# A minibinder against a YdaS family helix-turn-helix protein

A proline, the last of three in a row, stands where a loop turns into a helix on the target, a YdaS family helix-turn-helix protein. Nonpolar and charged side chains surround it, and a 68-residue minibinder lies across them. No experiment stands behind the structures or binding outcomes described here; all are computed predictions.

Target: MTLDDFLNSKSPKMSHAAFAELIDASQATVSRYLNGDRFPPPETIRKIVSATKGKVTADDLLVGFERAKKAKASESAA

Starting binder: MSIFGEIIMKLAAIETDESLSDKEKLKSLKRLQKFFKRNQSKLSKSQVKILKQYMKEFQEELEKRIAQ

Here is the predicted structure of the unmutated complex.
Amino acid sequence: MTLDDFLNSKSPKMSHAAFAELIDASQATVSRYLNGDRFPPPETIRKIVSATKGKVTADDLLVGFERAKKAKASESAA
Amino acid sequence: MSIFGEIIMKLAAIETDESLSDKEKLKSLKRLQKFFKRNQSKLSKSQVKILKQYMKEFQEELEKRIAQ
């Protein structure tokens, strides 16, 4: 599943700040990953895979990143 | 685990291994680069771009530290 799907799968939904604490990162950094502004570096990817117990993989992070980048590119064209 | 994921996890393991000197890390990175090259046809264009970027950045950092 994508990282966004993982956060939304929680009841209540997991915030960016709460997930940031799990991987020892800032909330702003997690928001950048989800918005397609930055692809996580390898050691952060390892932390994400571990924190999600393998439900979010490196491949899933790339899928989510490319989708978010594409969505932003469409918005910016206005 | 995919080949993309495997290379990412191996790269992370090299980057964070406190038992390795920078020269030893560079040797391990060179072996990982060979594995990447052998399997490059199995990776998407986006996966190749990201892996090349991360391995290049780490190699440059290591070479700079070794040169000091």
């Amino acid at each position: 599943m994508t990282l966004d799907d993982f956060l939304n799968s929680k009841s209540p939904k997991m915030s960016h700040a709460a997930f940031a604490e799990l991987i020892d990162a800032s909330q702003a950094t997690v928001s950048r990953y989800l918005n397609g502004d930055r692809f996580p570096p390898p050691e952060t990817i390892r932390k994400i895979v571990s924190a999600t117990k393998g439900k979010v993989t490196a491949d899933d992070l790339l899928v989510g990143f490319e989708r978010a980048k594409k969505a932003k590119a469409s918005e910016s064209a206005a | 685990m995919s080949i993309f994921g495997e290379i990412i996890m191996k790269l992370a393991a090299i980057e964070t291994d406190e038992s390795l000197s920078d020269k030893e890390k560079l040797k391990s990175l060179k072996r990982l680069q060979k594995f990447f090259k052998r399997n490059q046809s199995k990776l998407s264009k986006s996966q190749v771009k990201i892996l090349k970027q991360y391995m290049k950045e780490f190699q440059e950092e290591l070479e700079k530290r070794i040169a000091q």

The proline is target Pro42. With Phe39, Pro41, Ile45, Ala58 and Leu62 it forms a nonpolar surface, bordered by Glu43, Arg46, Asp59 and Glu66. The binder meets it mainly with helix 1, which carries positions 4 to 16, and helix 3, which carries 46 to 54. All mutations are in the binder, and each mutant is built on and compared with the baseline, the best design so far.

## Glycine in place of Ala13, lysine in place of Glu15

These mutations render the binder more potent in the prediction. Glu15 lies against target Pro42 but puts its negative charge near target Glu43, whereas Lys15 forms a salt bridge with that glutamate. Position 13 only grazes target Arg46 either way. The charge reversal is the likelier cause, though it is not tested alone. This mutant becomes the baseline.

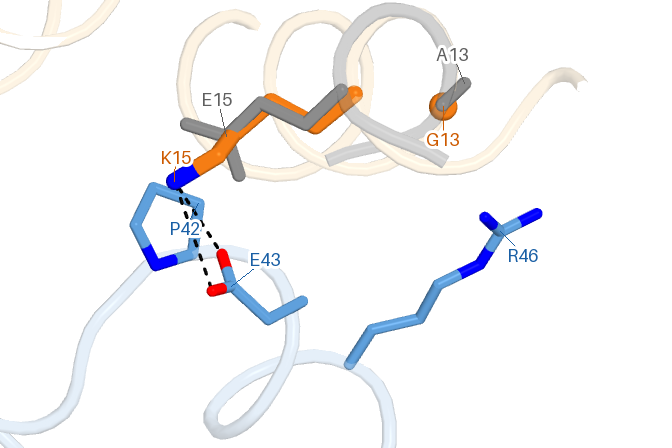
Lysine in place of Glu15 and glycine in place of Ala13 near target Pro42, Glu43 and Arg46, with old side chains gray, new ones orange and target residues blue. Dashes in these pictures mark polar contacts in a single prediction; the text goes by what most predictions agree on, which may be fewer bonds.

## Alanine in place of Gly5, phenylalanine in place of Tyr54

This mutant's affinity is estimated to be higher than the baseline's. Phe54 keeps the ring contacts with target Phe39, Pro41 and Pro42, giving up the tyrosine's hydrogen bonding to the target backbone. Ala5, like glycine, scarcely reaches target Ala58 and Asp59, but may steady helix 1. Either could be responsible, and both are carried forward.

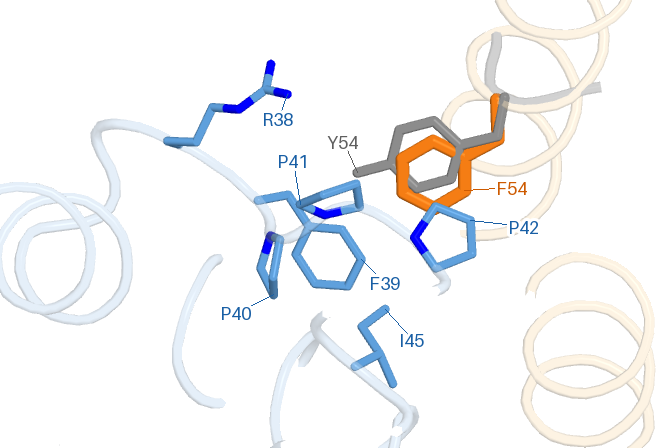
Phenylalanine in place of Tyr54, beside target Phe39, Pro41 and Pro42.

## Tyrosine in place of Ile8, glutamate in place of Lys15

With these changes, the modelled binder plausibly binds far worse. Ile8 nestles against target Pro42, Ile45 and Ala58. Tyr8 leaves Ala58, reaches Phe39 and Pro41, and hydrogen-bonds to the Pro40 backbone. Glu15 trades the salt bridge for repulsion from target Glu43. That repulsion and the ring's bulk may both contribute, and neither mutation is kept.

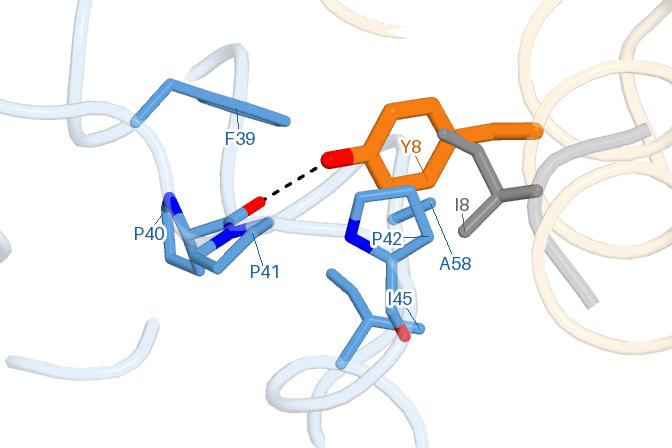
Tyrosine in place of Ile8, among target Phe39, Pro42, Ile45 and Ala58.

## Valine in place of Leu11, phenylalanine in place of Gln47

This pair is expected to lower affinity. Val11 still touches target Pro42. Phe47 lies against target Asp59 and Leu62 but cannot supply glutamine's hydrogen bond to Asp59, and the binder's Phe4 parts from target Phe39. A nonpolar ring is probably a poor neighbor for the carboxylate. The baseline stands.

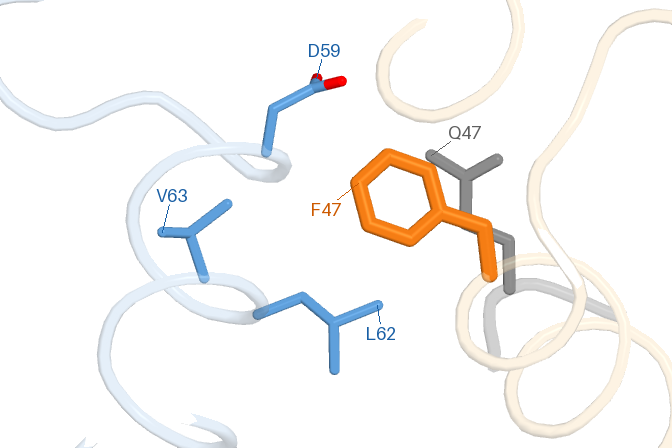
Phenylalanine in place of Gln47, near target Asp59 and Leu62.

## Serine in place of Ala5, glutamine in place of Phe54

These mutations leave predicted binding about as it is. Ser5 adds a hydrogen bond to target Asp59. Gln54 loses target Phe39 and Pro41, but retains Pro42 and hydrogen-bonds to the Pro40 backbone. Polar gains may offset the lost ring contacts, and the baseline is unchanged.

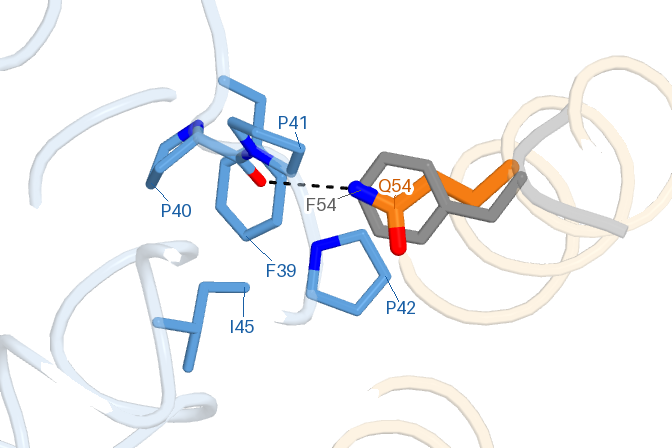
Glutamine in place of Phe54, beside target Phe39, Pro40 and Pro42.

## Phenylalanine in place of Ile8, arginine in place of Leu11

Set against the baseline, this mutant's computed binding is far inferior. The original side chains both rest on target Pro42, and with their replacements no reliable bound arrangement emerges. A rigid ring may crowd position 8, or a charge may be ill suited beside the proline. The pair is dropped.

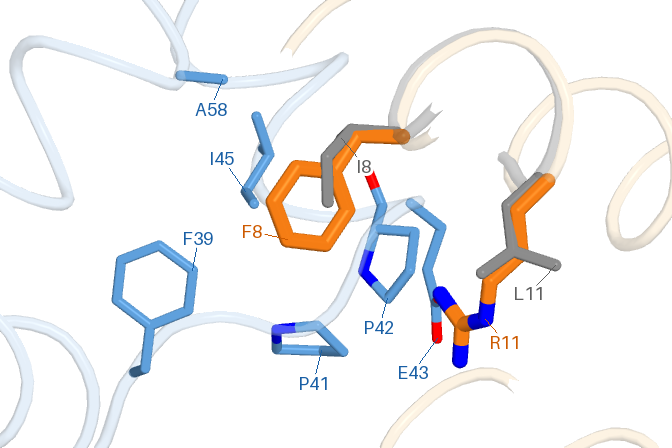
Phenylalanine in place of Ile8 and arginine in place of Leu11, overlaid on the baseline pose near target Pro42, Ile45 and Ala58.

## Methionine in place of Leu11, alanine in place of Gly13

The pair renders the binder neither more nor less potent in the prediction and is not adopted. Met11 preserves the nonpolar contact with target Pro42, and Ala13 stays at the fringe of target Arg46. Restoring alanine at no apparent cost supports Lys15 as the source of the first gain.

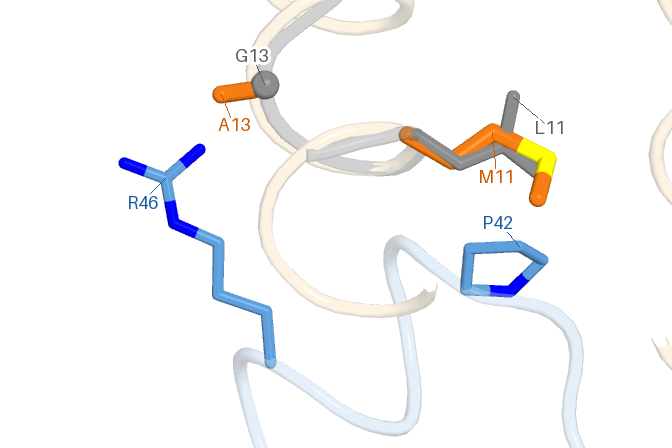
Methionine in place of Leu11 and alanine in place of Gly13, near target Pro42 and Arg46.

## Glutamate in place of Ala12, aspartate in place of Ile50

Affinity is estimated to be far lower than the baseline's, and the mutant is set aside. Ala12 fits against target Pro42 and Arg46, while Ile50 covers target Phe39 and Leu62. With acids at both positions, the complex has no dependable pose. Burying a carboxylate is costly, so either could be at fault.

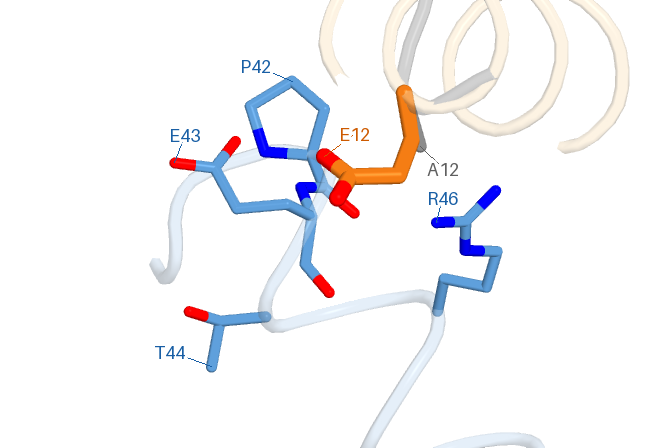
Glutamate in place of Ala12, overlaid on the baseline pose near target Pro42, Glu43 and Arg46.

## Tyrosine in place of Phe4, valine in place of Ile8

Here the modelled binder plausibly binds much worse, and it sits differently. Phe4 lies among target Phe39, Ala58, Asp59 and Leu62, but Tyr4 keeps only Asp59. Val8 leaves target Pro42 and Ile45 for the patch that Phe4 occupied. The added hydroxyl may be hard to accommodate there. The baseline remains.

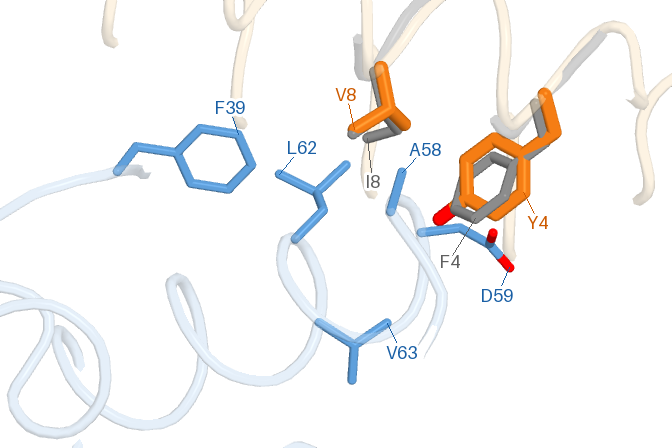
Tyrosine in place of Phe4 and valine in place of Ile8 near target Phe39, Ala58, Asp59 and Leu62, with the old binder overlaid on the new pose.

## Phenylalanine in place of Met9, alanine in place of Ser46

These mutations are expected to leave affinity intact. Phe9 keeps contact with target Arg46 and exchanges target Ile45 for Val49. The binder's Ala46 forfeits serine's hydrogen bond to target Glu66 and only skims Leu62. Both positions seem forgiving, but neither change is adopted.

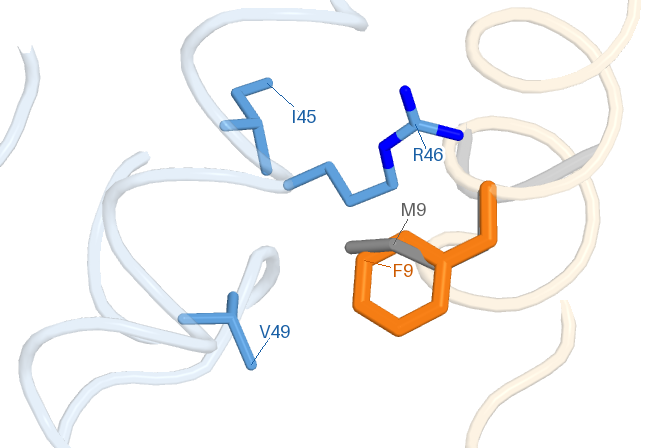
Phenylalanine in place of Met9, beside target Ile45, Arg46 and Val49.

## Tyrosine in place of Phe4, valine in place of Leu11

This combination greatly weakens predicted binding and is discarded. The pose shifts again: Tyr4 touches target Asp59 and Leu62 but loses Phe39 and Ala58, while Val11 has no lasting contact with the target. Tyr4 is common to both displaced mutants, which makes it the leading suspect.

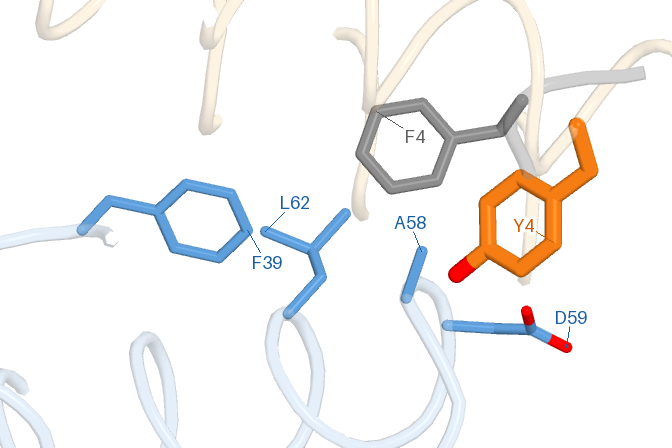
Tyrosine in place of Phe4, near target Phe39, Ala58, Asp59 and Leu62.

## Valine in place of Ile8, serine in place of Leu11

This mutant's computed binding is essentially indistinguishable from that of the baseline, which stays. Val8 retains target Pro42, Ile45 and Ala58, and Ser11 still touches Pro42. Since smaller side chains are tolerated here, the earlier losses involving valine more probably arise from Tyr4 and Phe47.

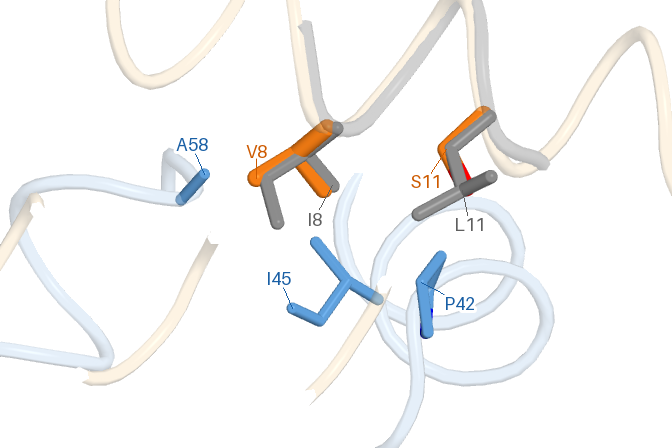
Valine in place of Ile8 and serine in place of Leu11, beside target Pro42, Ile45 and Ala58.

## Isoleucine in place of Phe4, leucine in place of Ala12

The pair renders the binder far less potent in the prediction, with no trustworthy pose, and is not kept. Isoleucine may fail to fill the ring's place between target Phe39 and Leu62. Leucine may be too large for alanine's place against target Pro42 and Arg46.

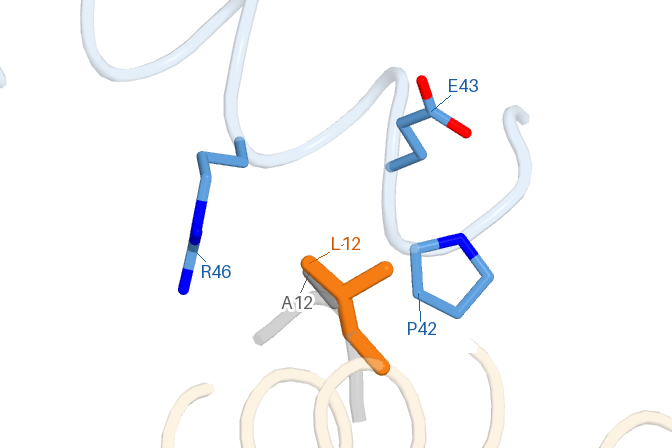
Leucine in place of Ala12, near target Pro42, Glu43 and Arg46.

## Threonine in place of Ala5, alanine in place of Phe54

Affinity is estimated to be lower than that of the baseline, which holds. Thr5 adds hydrogen bonds to target Asp59 and the Ala58 backbone. Ala54 keeps only target Pro42, losing Phe39 and Pro41 without the backbone bond that glutamine offers. That lost coverage may outweigh the gains, though threonine is also less comfortable in a helix.

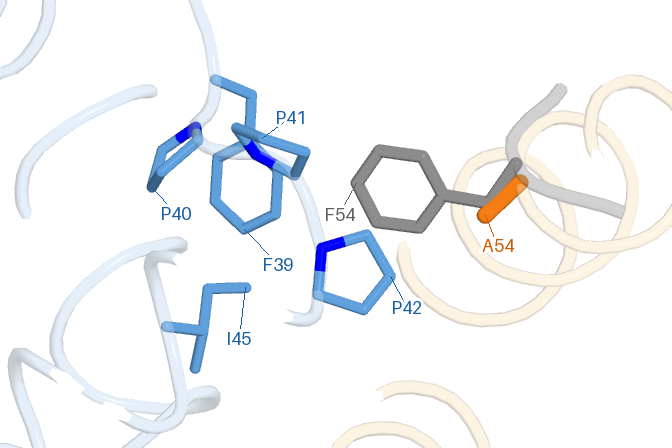
Alanine in place of Phe54, beside target Phe39, Pro41 and Pro42.

## Lysine in place of Leu11, arginine in place of Lys15

With both in place, the modelled binder plausibly binds far worse. Lys11 still touches target Pro42, and it and Arg15 each form a salt bridge with target Glu43. The binder's Met9 loses target Ile45 and its Ile50 loses target Leu62, but such losses also occur in neutral mutants. The contacts do not explain this result, and the baseline stands.

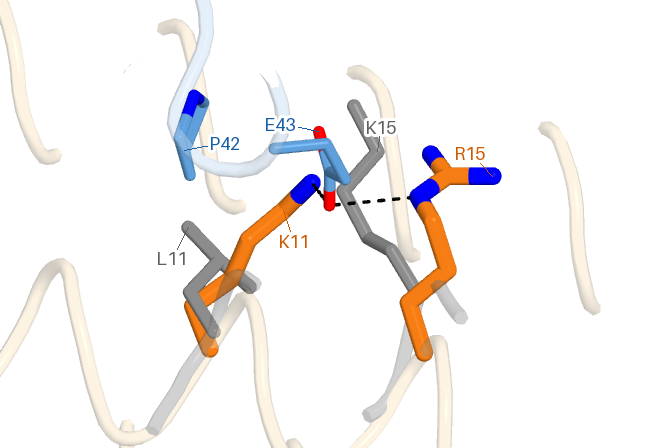
Lysine in place of Leu11 and arginine in place of Lys15, near target Pro42 and Glu43.

## Tryptophan in place of Phe4, tyrosine in place of Lys15

These mutations are expected to lower affinity sharply and are not retained. Trp4 keeps phenylalanine's partners and hydrogen-bonds to the backbone of target Ala58, but the binder's Ile8 loses target Pro42. Tyr15 touches target Glu43 without a salt bridge. The larger ring at position 4 may prop up helix 1, compounding the lost charge pairing.

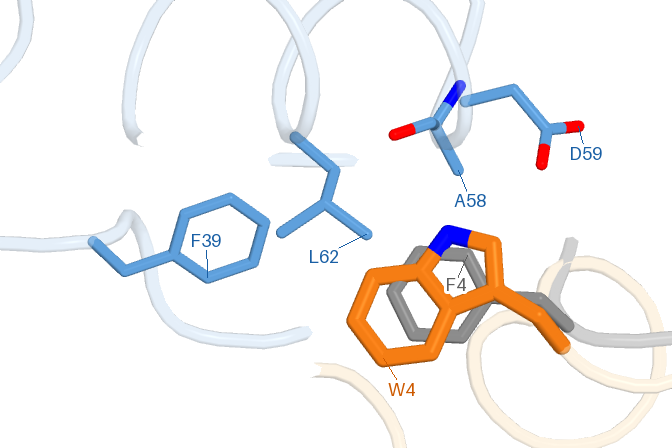
Tryptophan in place of Phe4, among target Phe39, Ala58, Asp59 and Leu62.

## Valine in place of Ala12, histidine in place of Gln47

The predicted effect is to weaken binding greatly. Val12 still meets target Pro42 and Arg46, but the binder's Phe4, Ile8 and Met9 lose target Asp59, Pro42 and Ile45 respectively, as though the branched side chain wedges the helix away. His47 also gives up the hydrogen bond to target Asp59 and rests on Leu62. The baseline is unchanged.

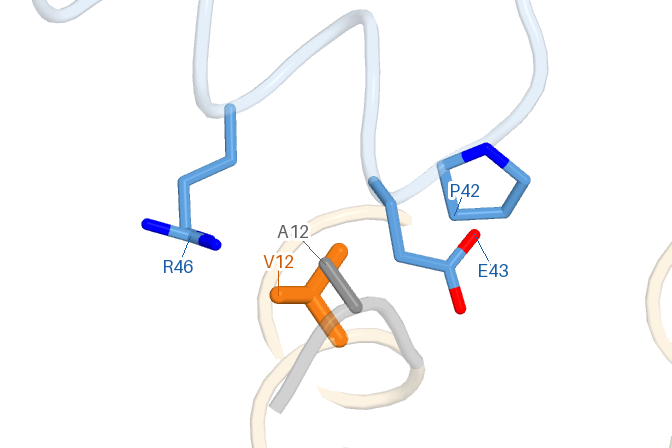
Valine in place of Ala12, against target Pro42 and Arg46.

## Serine in place of Ala12, asparagine in place of Ser46

Compared with the baseline, this mutant's computed binding is inferior. Ser12 keeps target Pro42 and Arg46, but the binder's Thr16 loses its hydrogen bond to that arginine. Asn46 no longer hydrogen-bonds to target Glu66. Because the Ala46 mutant loses that bond without evident cost, Ser12 is the likelier cause. Neither is kept.

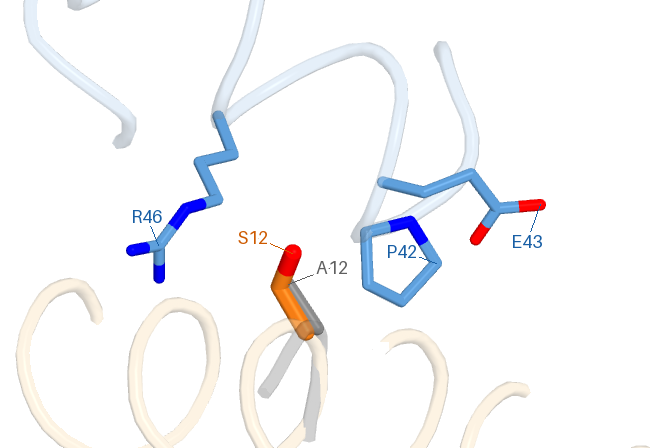
Serine in place of Ala12, near target Pro42, Glu43 and Arg46.

## The resulting design

The best design overall is the second mutant, carrying Ala5, Gly13, Lys15 and Phe54. It is predicted to bind far better than the starting binder, with a confidently modelled interface.

Final binder: MSIFAEIIMKLAGIKTDESLSDKEKLKSLKRLQKFFKRNQSKLSKSQVKILKQFMKEFQEELEKRIAQ

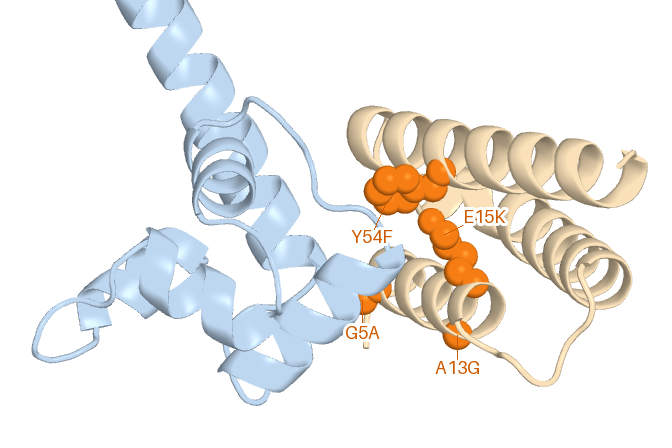
The final complex, with the target pale blue, the binder pale orange and side chains that differ from the start as orange spheres.

## What the target wants from a binder

Mutations come in pairs here, so preferences at single positions are inferences. The predictions favor a closely fitted nonpolar center: phenylalanine at binder position 4 against target Phe39, Ala58 and Leu62, isoleucine or valine at 8 against Pro42 and Ile45, and alanine at 12 against Pro42 and Arg46. From helix 3, Ile50 and Phe54 cover target Phe39 and its surroundings, although glutamine can serve at 54 alongside Ser5.

At the rim, they favor lysine at 15 opposite target Glu43 and glutamine at 47 bonding to target Asp59. Positions 9, 13 and 46 allow some variation, and 11 accepts leucine, methionine or serine.

They disfavor replacing Phe4 or Ala12, rings at 8 or 47, positive charge at 11, acids at 15 or 50, and shrinking 54 to alanine. Added hydrogen bonds and salt bridges do not by themselves improve predicted binding, and the fit of the center appears to matter more.